Designing a minibinder against ribosomal protein uL5

The target was uL5, a protein of the large ribosomal subunit of Sulfolobus acidocaldarius. The site was a patch of loops with short stretches of helix and strand, mixing nonpolar and charged side chains.

Target sequence: MSMQEAKKENVMRRVVLDKVTVNIGVGESGERLQKAYQLVQELTGVKPVYTKGRKSIREFGVRKGAPIGVKATLRRQAAVEFLKKVLPAVNFRLKQSSFDNYGNVSFGIAEHVLIPGTRYDPEIGIFGMDVAITLVRPGYRTMKRKRKKASIPRRHRVTKEEAINFMKENFNVTILEG

Starting binder, 71 residues: GEEPGAISKEDRKELIRLVIEFQIAEDRGDKEAAKRFAEILLAMLYYFRELGVHYFDYLAKEYEKFLRENQ

Modelled complex:
Amino acid sequence: MSMQEAKKENVMRRVVLDKVTVNIGVGESGERLQKAYQLVQELTGVKPVYTKGRKSIREFGVRKGAPIGVKATLRRQAAVEFLKKVLPAVNFRLKQSSFDNYGNVSFGIAEHVLIPGTRYDPEIGIFGMDVAITLVRPGYRTMKRKRKKASIPRRHRVTKEEAINFMKENFNVTILEG
Amino acid sequence: GEEPGAISKEDRKELIRLVIEFQIAEDRGDKEAAKRFAEILLAMLYYFRELGVHYFDYLAKEYEKFLRENQ
């Protein structure tokens, strides 16, 4: 077996990590939302943004446009470091259903205090969060620009199997049925 | 739904409480209390493992290390 067989795939078609998005849906504005903001900033090291309700939800007292959640987006090395920090909180196990057919991977952390290295702070309390991972091919962007007038073939998207292999190989993830 | 290998809501609440109590003992320098909480936590986590719940194996490793280093 040759090294050429291990590298036959064009590097422009290699799957890479585009971003990691951390989200806490608080469902209300106020002090608890501010604490969620503080927590995400401490966990990720970046300044998060507030996310807003897109419509009024009268049964929850939410007005359109009111901030009800917190989101942070991590890229490059910061995204890698964050995933290494939080994947132990799910024992490096992701369900097969956490992966879609478009390069998106998601999982939840029910209580942030279970993330290794975190400390409970009674002023902040305990939050859950959603972690979303976006995988892409760098060659997809290059081919997209050259073919701006025509659609990009679907096989250039990251498939579910490719995303699973990426997470297994790069983050030591085990896939669970389900 | 819950994650595969999830424990009951009551057991999860107790796990969280014990994790916090361990951290409080550590922060105040109470090594004997921290060691007792780590032992209780390990017993609980091993019981979860016997039930097939491997979701918290990473925590067991942390408390095993703590007890090893703080005999």
């Amino acid at each position: 077996m040759s090294m050429q067989e291990a590298k036959k795939e064009n590097v422009m078609r290699r799957v890479v990590l585009d971003k990691v998005t951390v989200n806490i849906g608080v469902g209300e504005s106020g002090e608890r939302l501010q604490k969620a903001y503080q927590l995400v900033q401490e966990l990720t090291g970046v300044k998060p943004v507030y996310t807003k309700g897109r419509k009024s939800i009268r049964e929850f007292g939410v007005r359109k446009g009111a901030p009800i959640g917190v989101k942070a987006t991590l890229r490059r090395q910061a995204a890698v470091e964050f995933l290494k920090k939080v994947l132990p909180a799910v024992n490096f196990r992701l369900k097969q259903s956490s992966f879609d057919n478009y390069g998106n991977v998601s999982f939840g952390i029910a209580e942030h205090v279970l993330i290794p290295g975190t400390r409970y702070d009674p002023e902040i309390g305990i939050f859950g969060m959603d972690v979303a991972i976006t995988l892409v091919r760098p060659g997809y962007r290059t081919m997209k620009r050259k073919r701006k007038k025509a659609s990009i073939p679907r096989r250039h998207r990251v498939t579910k199997e490719e995303a699973i292999n990426f997470m297994k190989e790069n983050f030591n993830v085990t896939i669970l049925e389900g | 739904g819950e994650e595969p290998g999830a424990i009951s809501k009551e057991d999860r609440k107790e796990l969280i409480r014990l994790v916090i109590e361990f951290q409080i003992a550590e922060d105040r320098g109470d090594k004997e209390a921290a060691k007792r909480f780590a032992e209780i936590l390990l017993a609980m986590l091993y019981y979860f493992r016997e039930l097939g719940v491997h979701y918290f194996d990473y925590l067991a490793k942390e408390y095993e290390k703590f007890l090893r280093e703080n005999q």

All structures and shifts in binding described here came from computation, and none was measured. Each trial altered the best design so far, called the reference, and was compared with it. Residues belong to the binder unless marked as the target's.

Trial 1 made the loop change H54→L. The starting design had no reliable placement on the target, so the histidine's contacts were unknown. Predicted affinity decreased, and the change was dropped. The variant could not be placed either, leaving no structural explanation.

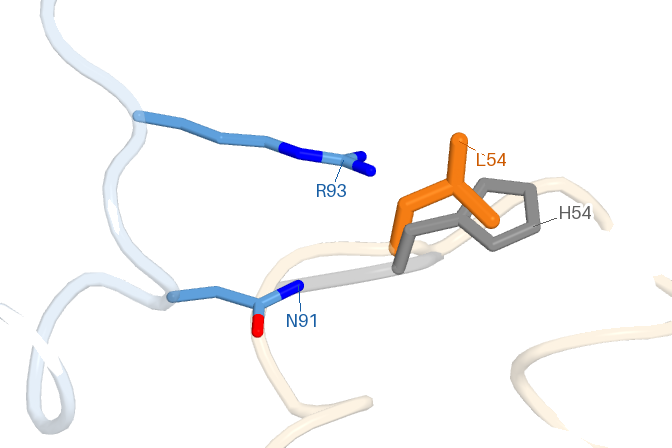
H54→L near target N91 and R93, with the old side chain gray, the new one orange and target residues blue. Dashes in these pictures mark polar contacts in a single prediction; the description keeps to bonds found in a majority of the models.

Trial 2 paired E3→Y with Y55→D, both at loop positions without known contacts. Predicted binding stayed about the same, and the binder's position remained uncertain. Neither change was kept.

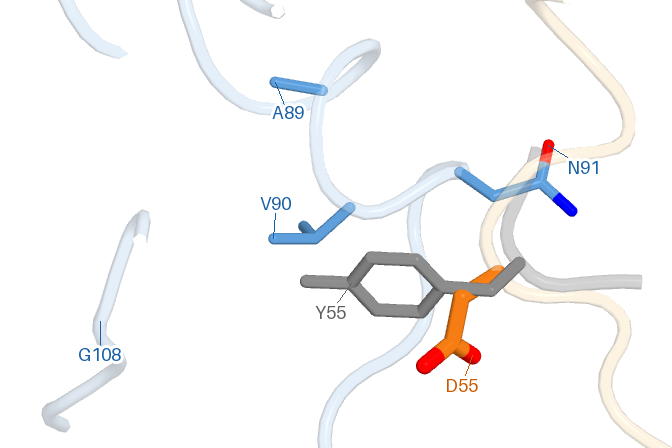
Y55→D with target A89, V90, N91 and G108.

Trial 3 replaced the same tyrosine on its own, Y55→E. The modelled interaction got stronger, and this design became the reference. The binder now took a defined position, although E55 only grazed target A89, V90 and N91. Such light contact hardly explained the gain, which may have been indirect.

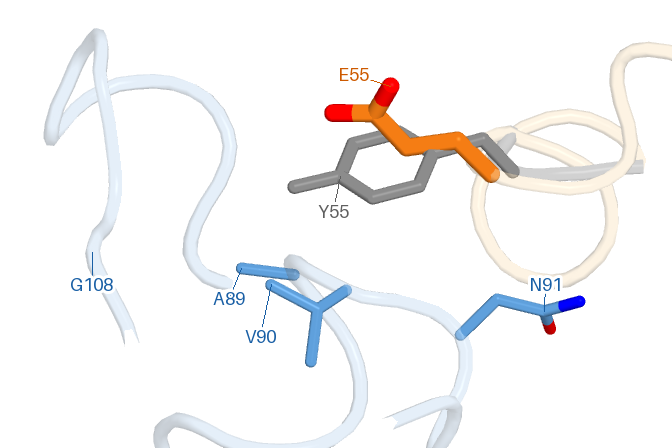
Y55→E with target A89, V90, N91 and G108.

Trial 4 made two changes in helix 1, I16→N and I20→G. I16 had rested against target E111, V113 and L114, and I20 against target Y120 and I126. The pair was predicted to diminish binding greatly and was discarded. No dependable arrangement remained. Removing both nonpolar side chains probably cost packing, and glycine may have loosened the helix, but their effects could not be separated.

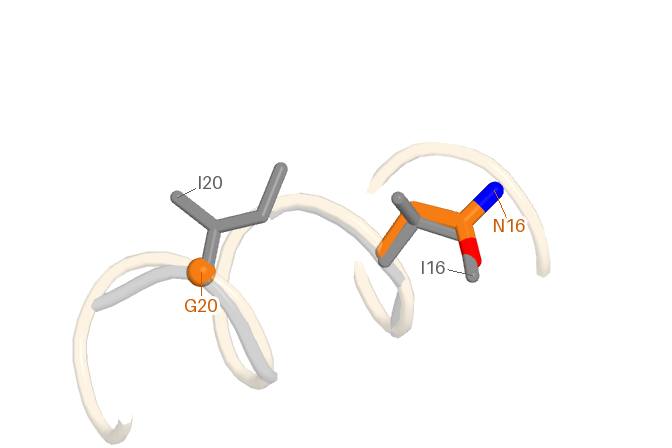
I16→N and I20→G, with the old binder laid onto the new pose.

Trial 5 combined A6→T, at a loop position with no lasting contact, and Q23→I in helix 1. Q23 had lain against target R119 and hydrogen-bonded to the backbone of target Y120. Predicted affinity decreased sharply, so the reference stood. The binder lost its defined placement. Isoleucine's side chain cannot hydrogen-bond, which may have contributed, though this trial isolated neither change.

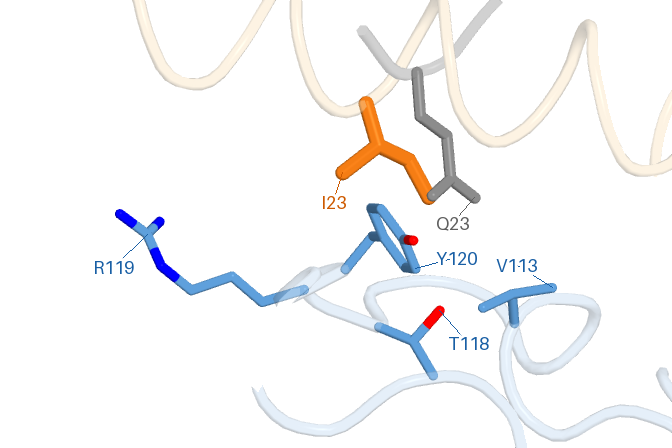
Q23→I with target V113, T118, R119 and Y120.

Trial 6 tried I16→V, shortening the side chain that touched target E111, V113 and L114. The change was expected to reduce affinity and was not kept. Valine reached only target E111. V19 picked up target L114 and D57 hydrogen-bonded to target N91, but Y58 lost its backbone bond to target N91 and its contact with target F92. In this setting, the smaller residue apparently seated the binder less well.

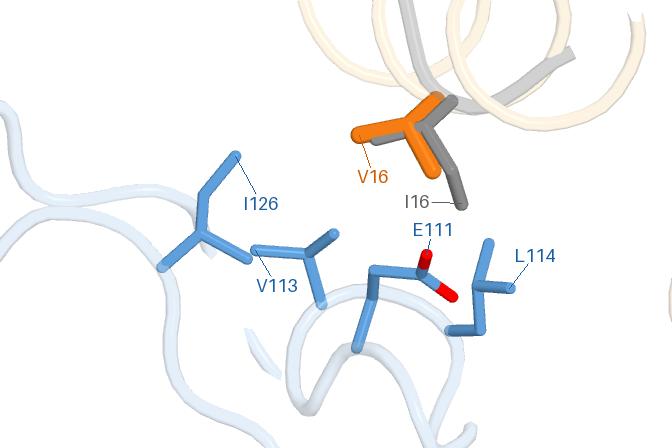
I16→V with target E111, V113, L114 and I126.

Trial 7 introduced P4→E and A6→T in the N-terminal loop, where neither old residue had touched the target consistently. Predicted affinity increased, and both changes entered the reference. E4 formed a salt bridge with target R93 and lay against target L176, while T6 made no lasting contact. E2 also paired with target R93 and gained a backbone-to-backbone hydrogen bond with target E177. The contacts suggested that the added acid drew the loop in, although P4→E was never tested alone.

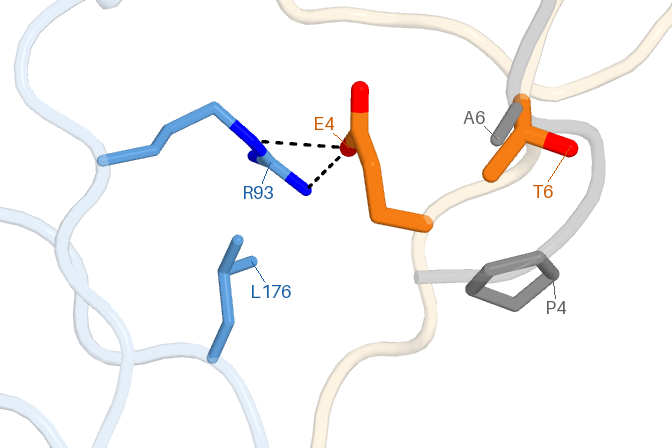
P4→E and A6→T with target R93 and L176.

Trial 8 applied E2→P, E4→P and E55→K. E2 and E4 had held target R93, L176 and E177 between them, while E55 had brushed target A89 through N91. The modelled interaction got much weaker, and all three were rejected. The binder could no longer be placed reliably. Losing the acids facing target R93 was a plausible cause, but the rigid prolines or the reversed charge at position 55 could also have mattered.

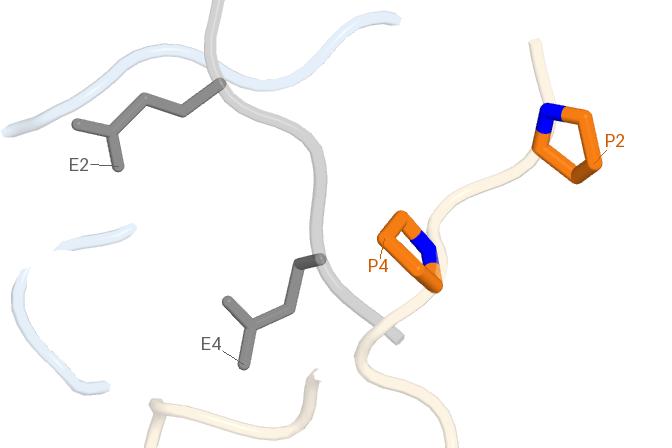
E2→P and E4→P, with the old binder laid onto the new pose.

Trial 9 tested R12→N in helix 1, where the arginine had leaned on target E111 and formed a salt bridge with it. This single change was predicted to diminish binding severely and was dropped. No well-defined complex emerged. Asparagine is short and neutral, so the loss of that charge pair was the likely reason.

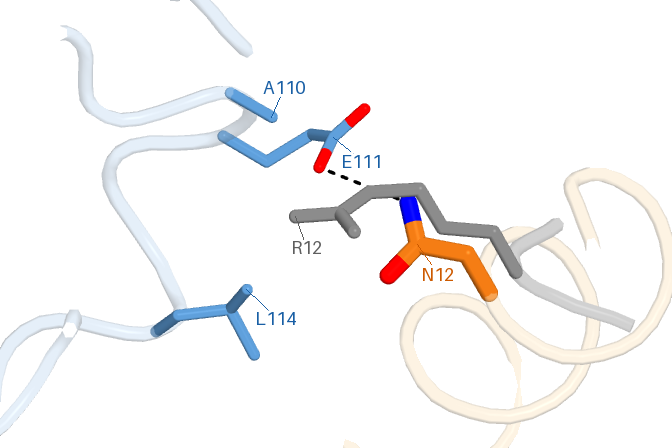
R12→N with target A110, E111 and L114.

Trial 10 made the change D57→Y in helix 3, where the aspartate had scarcely reached target N91. It was predicted to boost binding and was carried forward. The tyrosine settled against target N91, probably covering more surface with its broad ring. Elsewhere, L15 met target L114 and E62 met target P116, while I16 left target V113, I20 left target I126, and Y58 lost its backbone bond to target N91.

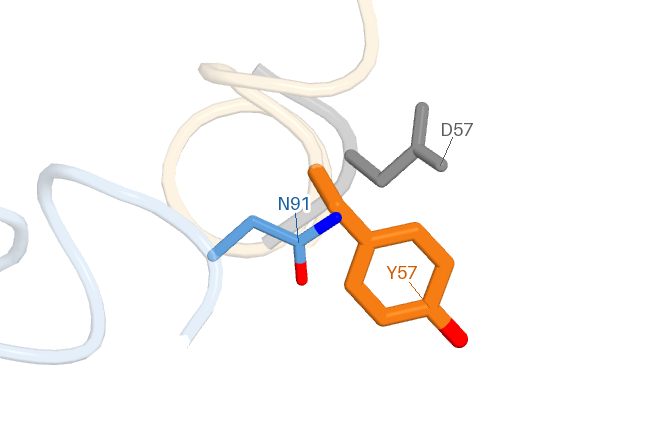
D57→Y with target N91.

Trial 11 brought together D27→Q, E39→R and E62→Y. D27 in helix 1 had formed a salt bridge with target R119, E39 in helix 2 had no regular partner, and E62 in helix 3 had touched target P116. Predicted affinity decreased, leaving the reference unchanged. Q27 lay against target R119 and bonded to the backbone of target Y120, and Y62 covered target P116 and G117. However, the salt bridges from D27 and E26 to target R119 disappeared, as did the backbone bond from E2 to target E177. The contacts did not single out a responsible change.

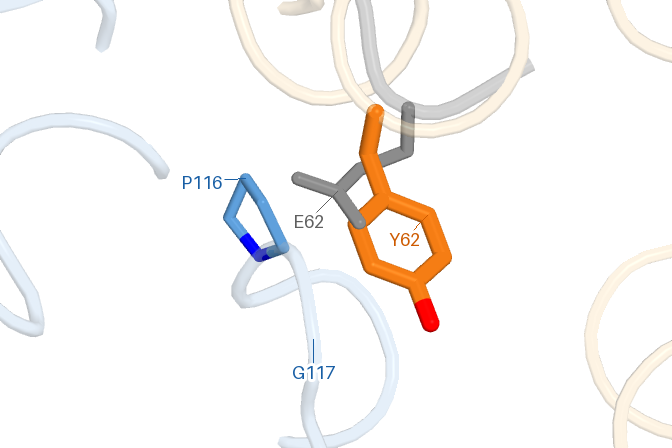
E62→Y with target P116 and G117.

Trial 12 examined Q23→K. The glutamine had hydrogen-bonded to the backbone of target T118 and Y120 and rested on target R119. A large decrease in predicted affinity followed, so glutamine stayed. Lysine bonded to target V113 and T118 and touched target Y120, but E2 lost its links to target R93 and E177, and R12 no longer lay against target E111. Accommodating the longer, charged side chain may have shifted the binder at the expense of distant contacts.

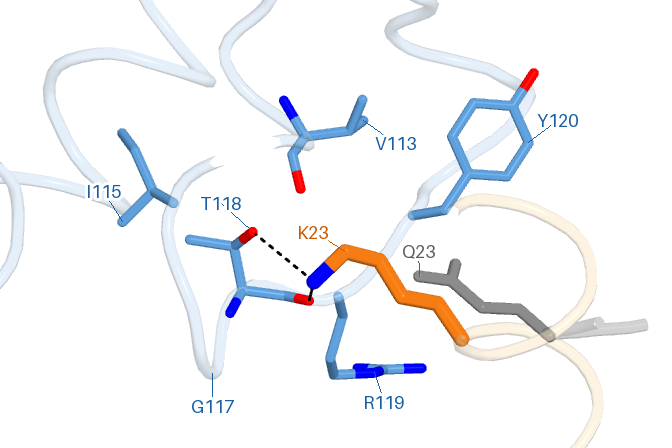
Q23→K with target V113, T118, R119 and Y120.

Trial 13 tried H54→Q. The histidine had lain against target R93, with its backbone hydrogen-bonded to target N91. The modelled interaction probably got weaker, and the change was set aside. Glutamine preserved both contacts, but E4 traded its salt bridge with target R93 for one with target K95, and E2 lost its backbone bond to target E177. Any penalty may have come from this rearranged N-terminal loop.

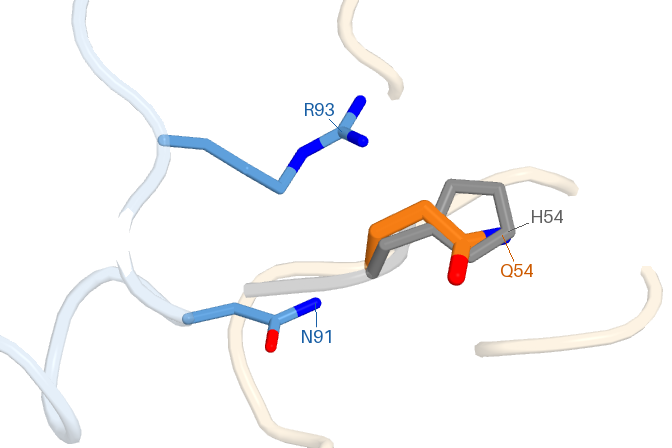
H54→Q with target N91 and R93.

Trial 14 combined I16→V, D27→Q and E62→Y. I16 had touched target E111 and L114, D27 had paired with target R119, and E62 had rested on target P116. The set was expected to enhance affinity slightly and became the reference. V16 kept both contacts, Q27 bonded to the backbone of target Y120, and Y62 spanned target P116 and G117. E26 lost its salt bridge to target R119, but V19, I20 and Q23 gained contact with target L114, I126 and Y120, respectively. Compared with trial 11, this design had V16 and lacked R39, and either difference could have mattered. Given trial 6, valine's effect seemed to depend on its surroundings.

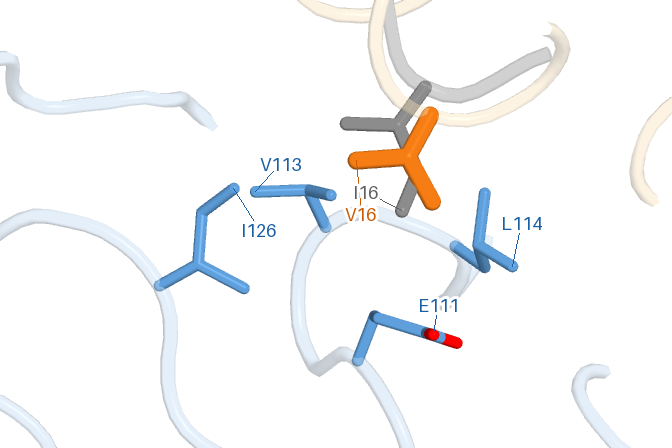
I16→V with target E111, V113, L114 and I126.

Trial 15 made Q23→I alone. The glutamine had bonded to the backbone of target T118 and Y120 while touching target R119 and Y120. Predicted affinity decreased steeply, and the change was rejected. Isoleucine kept the packing without the hydrogen bonds. E2 and E4 also lost their salt bridges to target R93, and L15 left target L114, suggesting that glutamine had helped align the wider interface.

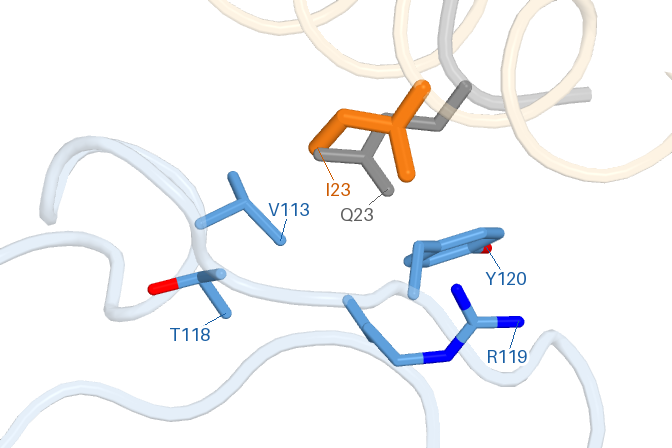
Q23→I with target V113, T118, R119 and Y120.

Trial 16 joined Q23→I with E3→P and Y57→D. Q23 had the contacts just described, the backbone of E3 had bonded to target R93, and Y57 had lain on target N91. Predicted binding was essentially unchanged, and the reference was retained. I23 again lacked the hydrogen bonds, P3 had no lasting contact, and D57 only skimmed target N91. New contacts from E4 and the H54 backbone to target R93, and from I20 to target V113, may have compensated. The cost of replacing Q23 thus appeared to depend on context, though the contacts did not fully explain why.

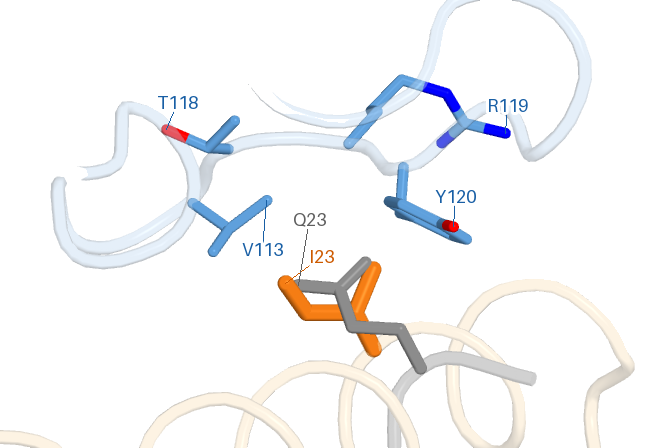
Q23→I beside target V113, T118, R119 and Y120.

The best design came from trial 14, with far stronger predicted binding than the start and a confidently modelled interface. It carried P4→E, A6→T, I16→V, D27→Q, Y55→E, D57→Y and E62→Y.

Final sequence: GEEEGTISKEDRKELVRLVIEFQIAEQRGDKEAAKRFAEILLAMLYYFRELGVHEFYYLAKYYEKFLRENQ

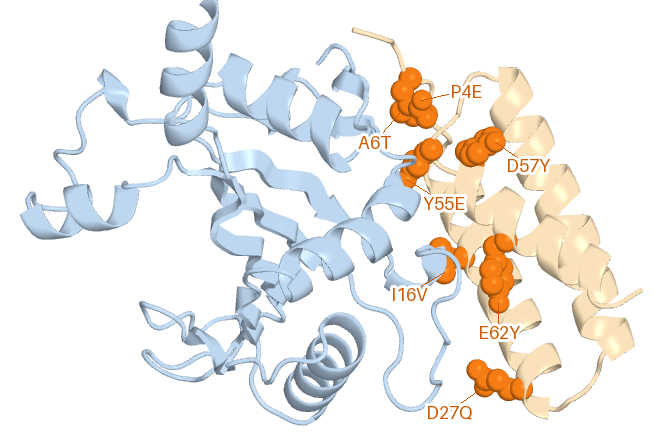
The final complex, with the target pale blue, the binder pale orange and side chains that differ from the start as orange spheres.

The predictions favored a nonpolar face on helix 1, with L15, V16 and V19 around target L114 and I20 against target Y120 and I126. Polar residues flanked it: a long, positive R12 for target E111, and glutamines at 23 and 27 for the backbone around target Y120. The favored design also placed acids at 2 and 4 beside target R93, histidine at 54 and glutamate at 55. Its tyrosines at 57 and 58 covered the area around target N91, while L59 and Y62 covered target P116. The predictions argued against small or polar residues at 16 and 20 together, asparagine at 12, leucine at 54, and prolines at 2 and 4 combined with lysine at 55. They also disfavored lysine or isoleucine at 23, although isoleucine was tolerated in one combination.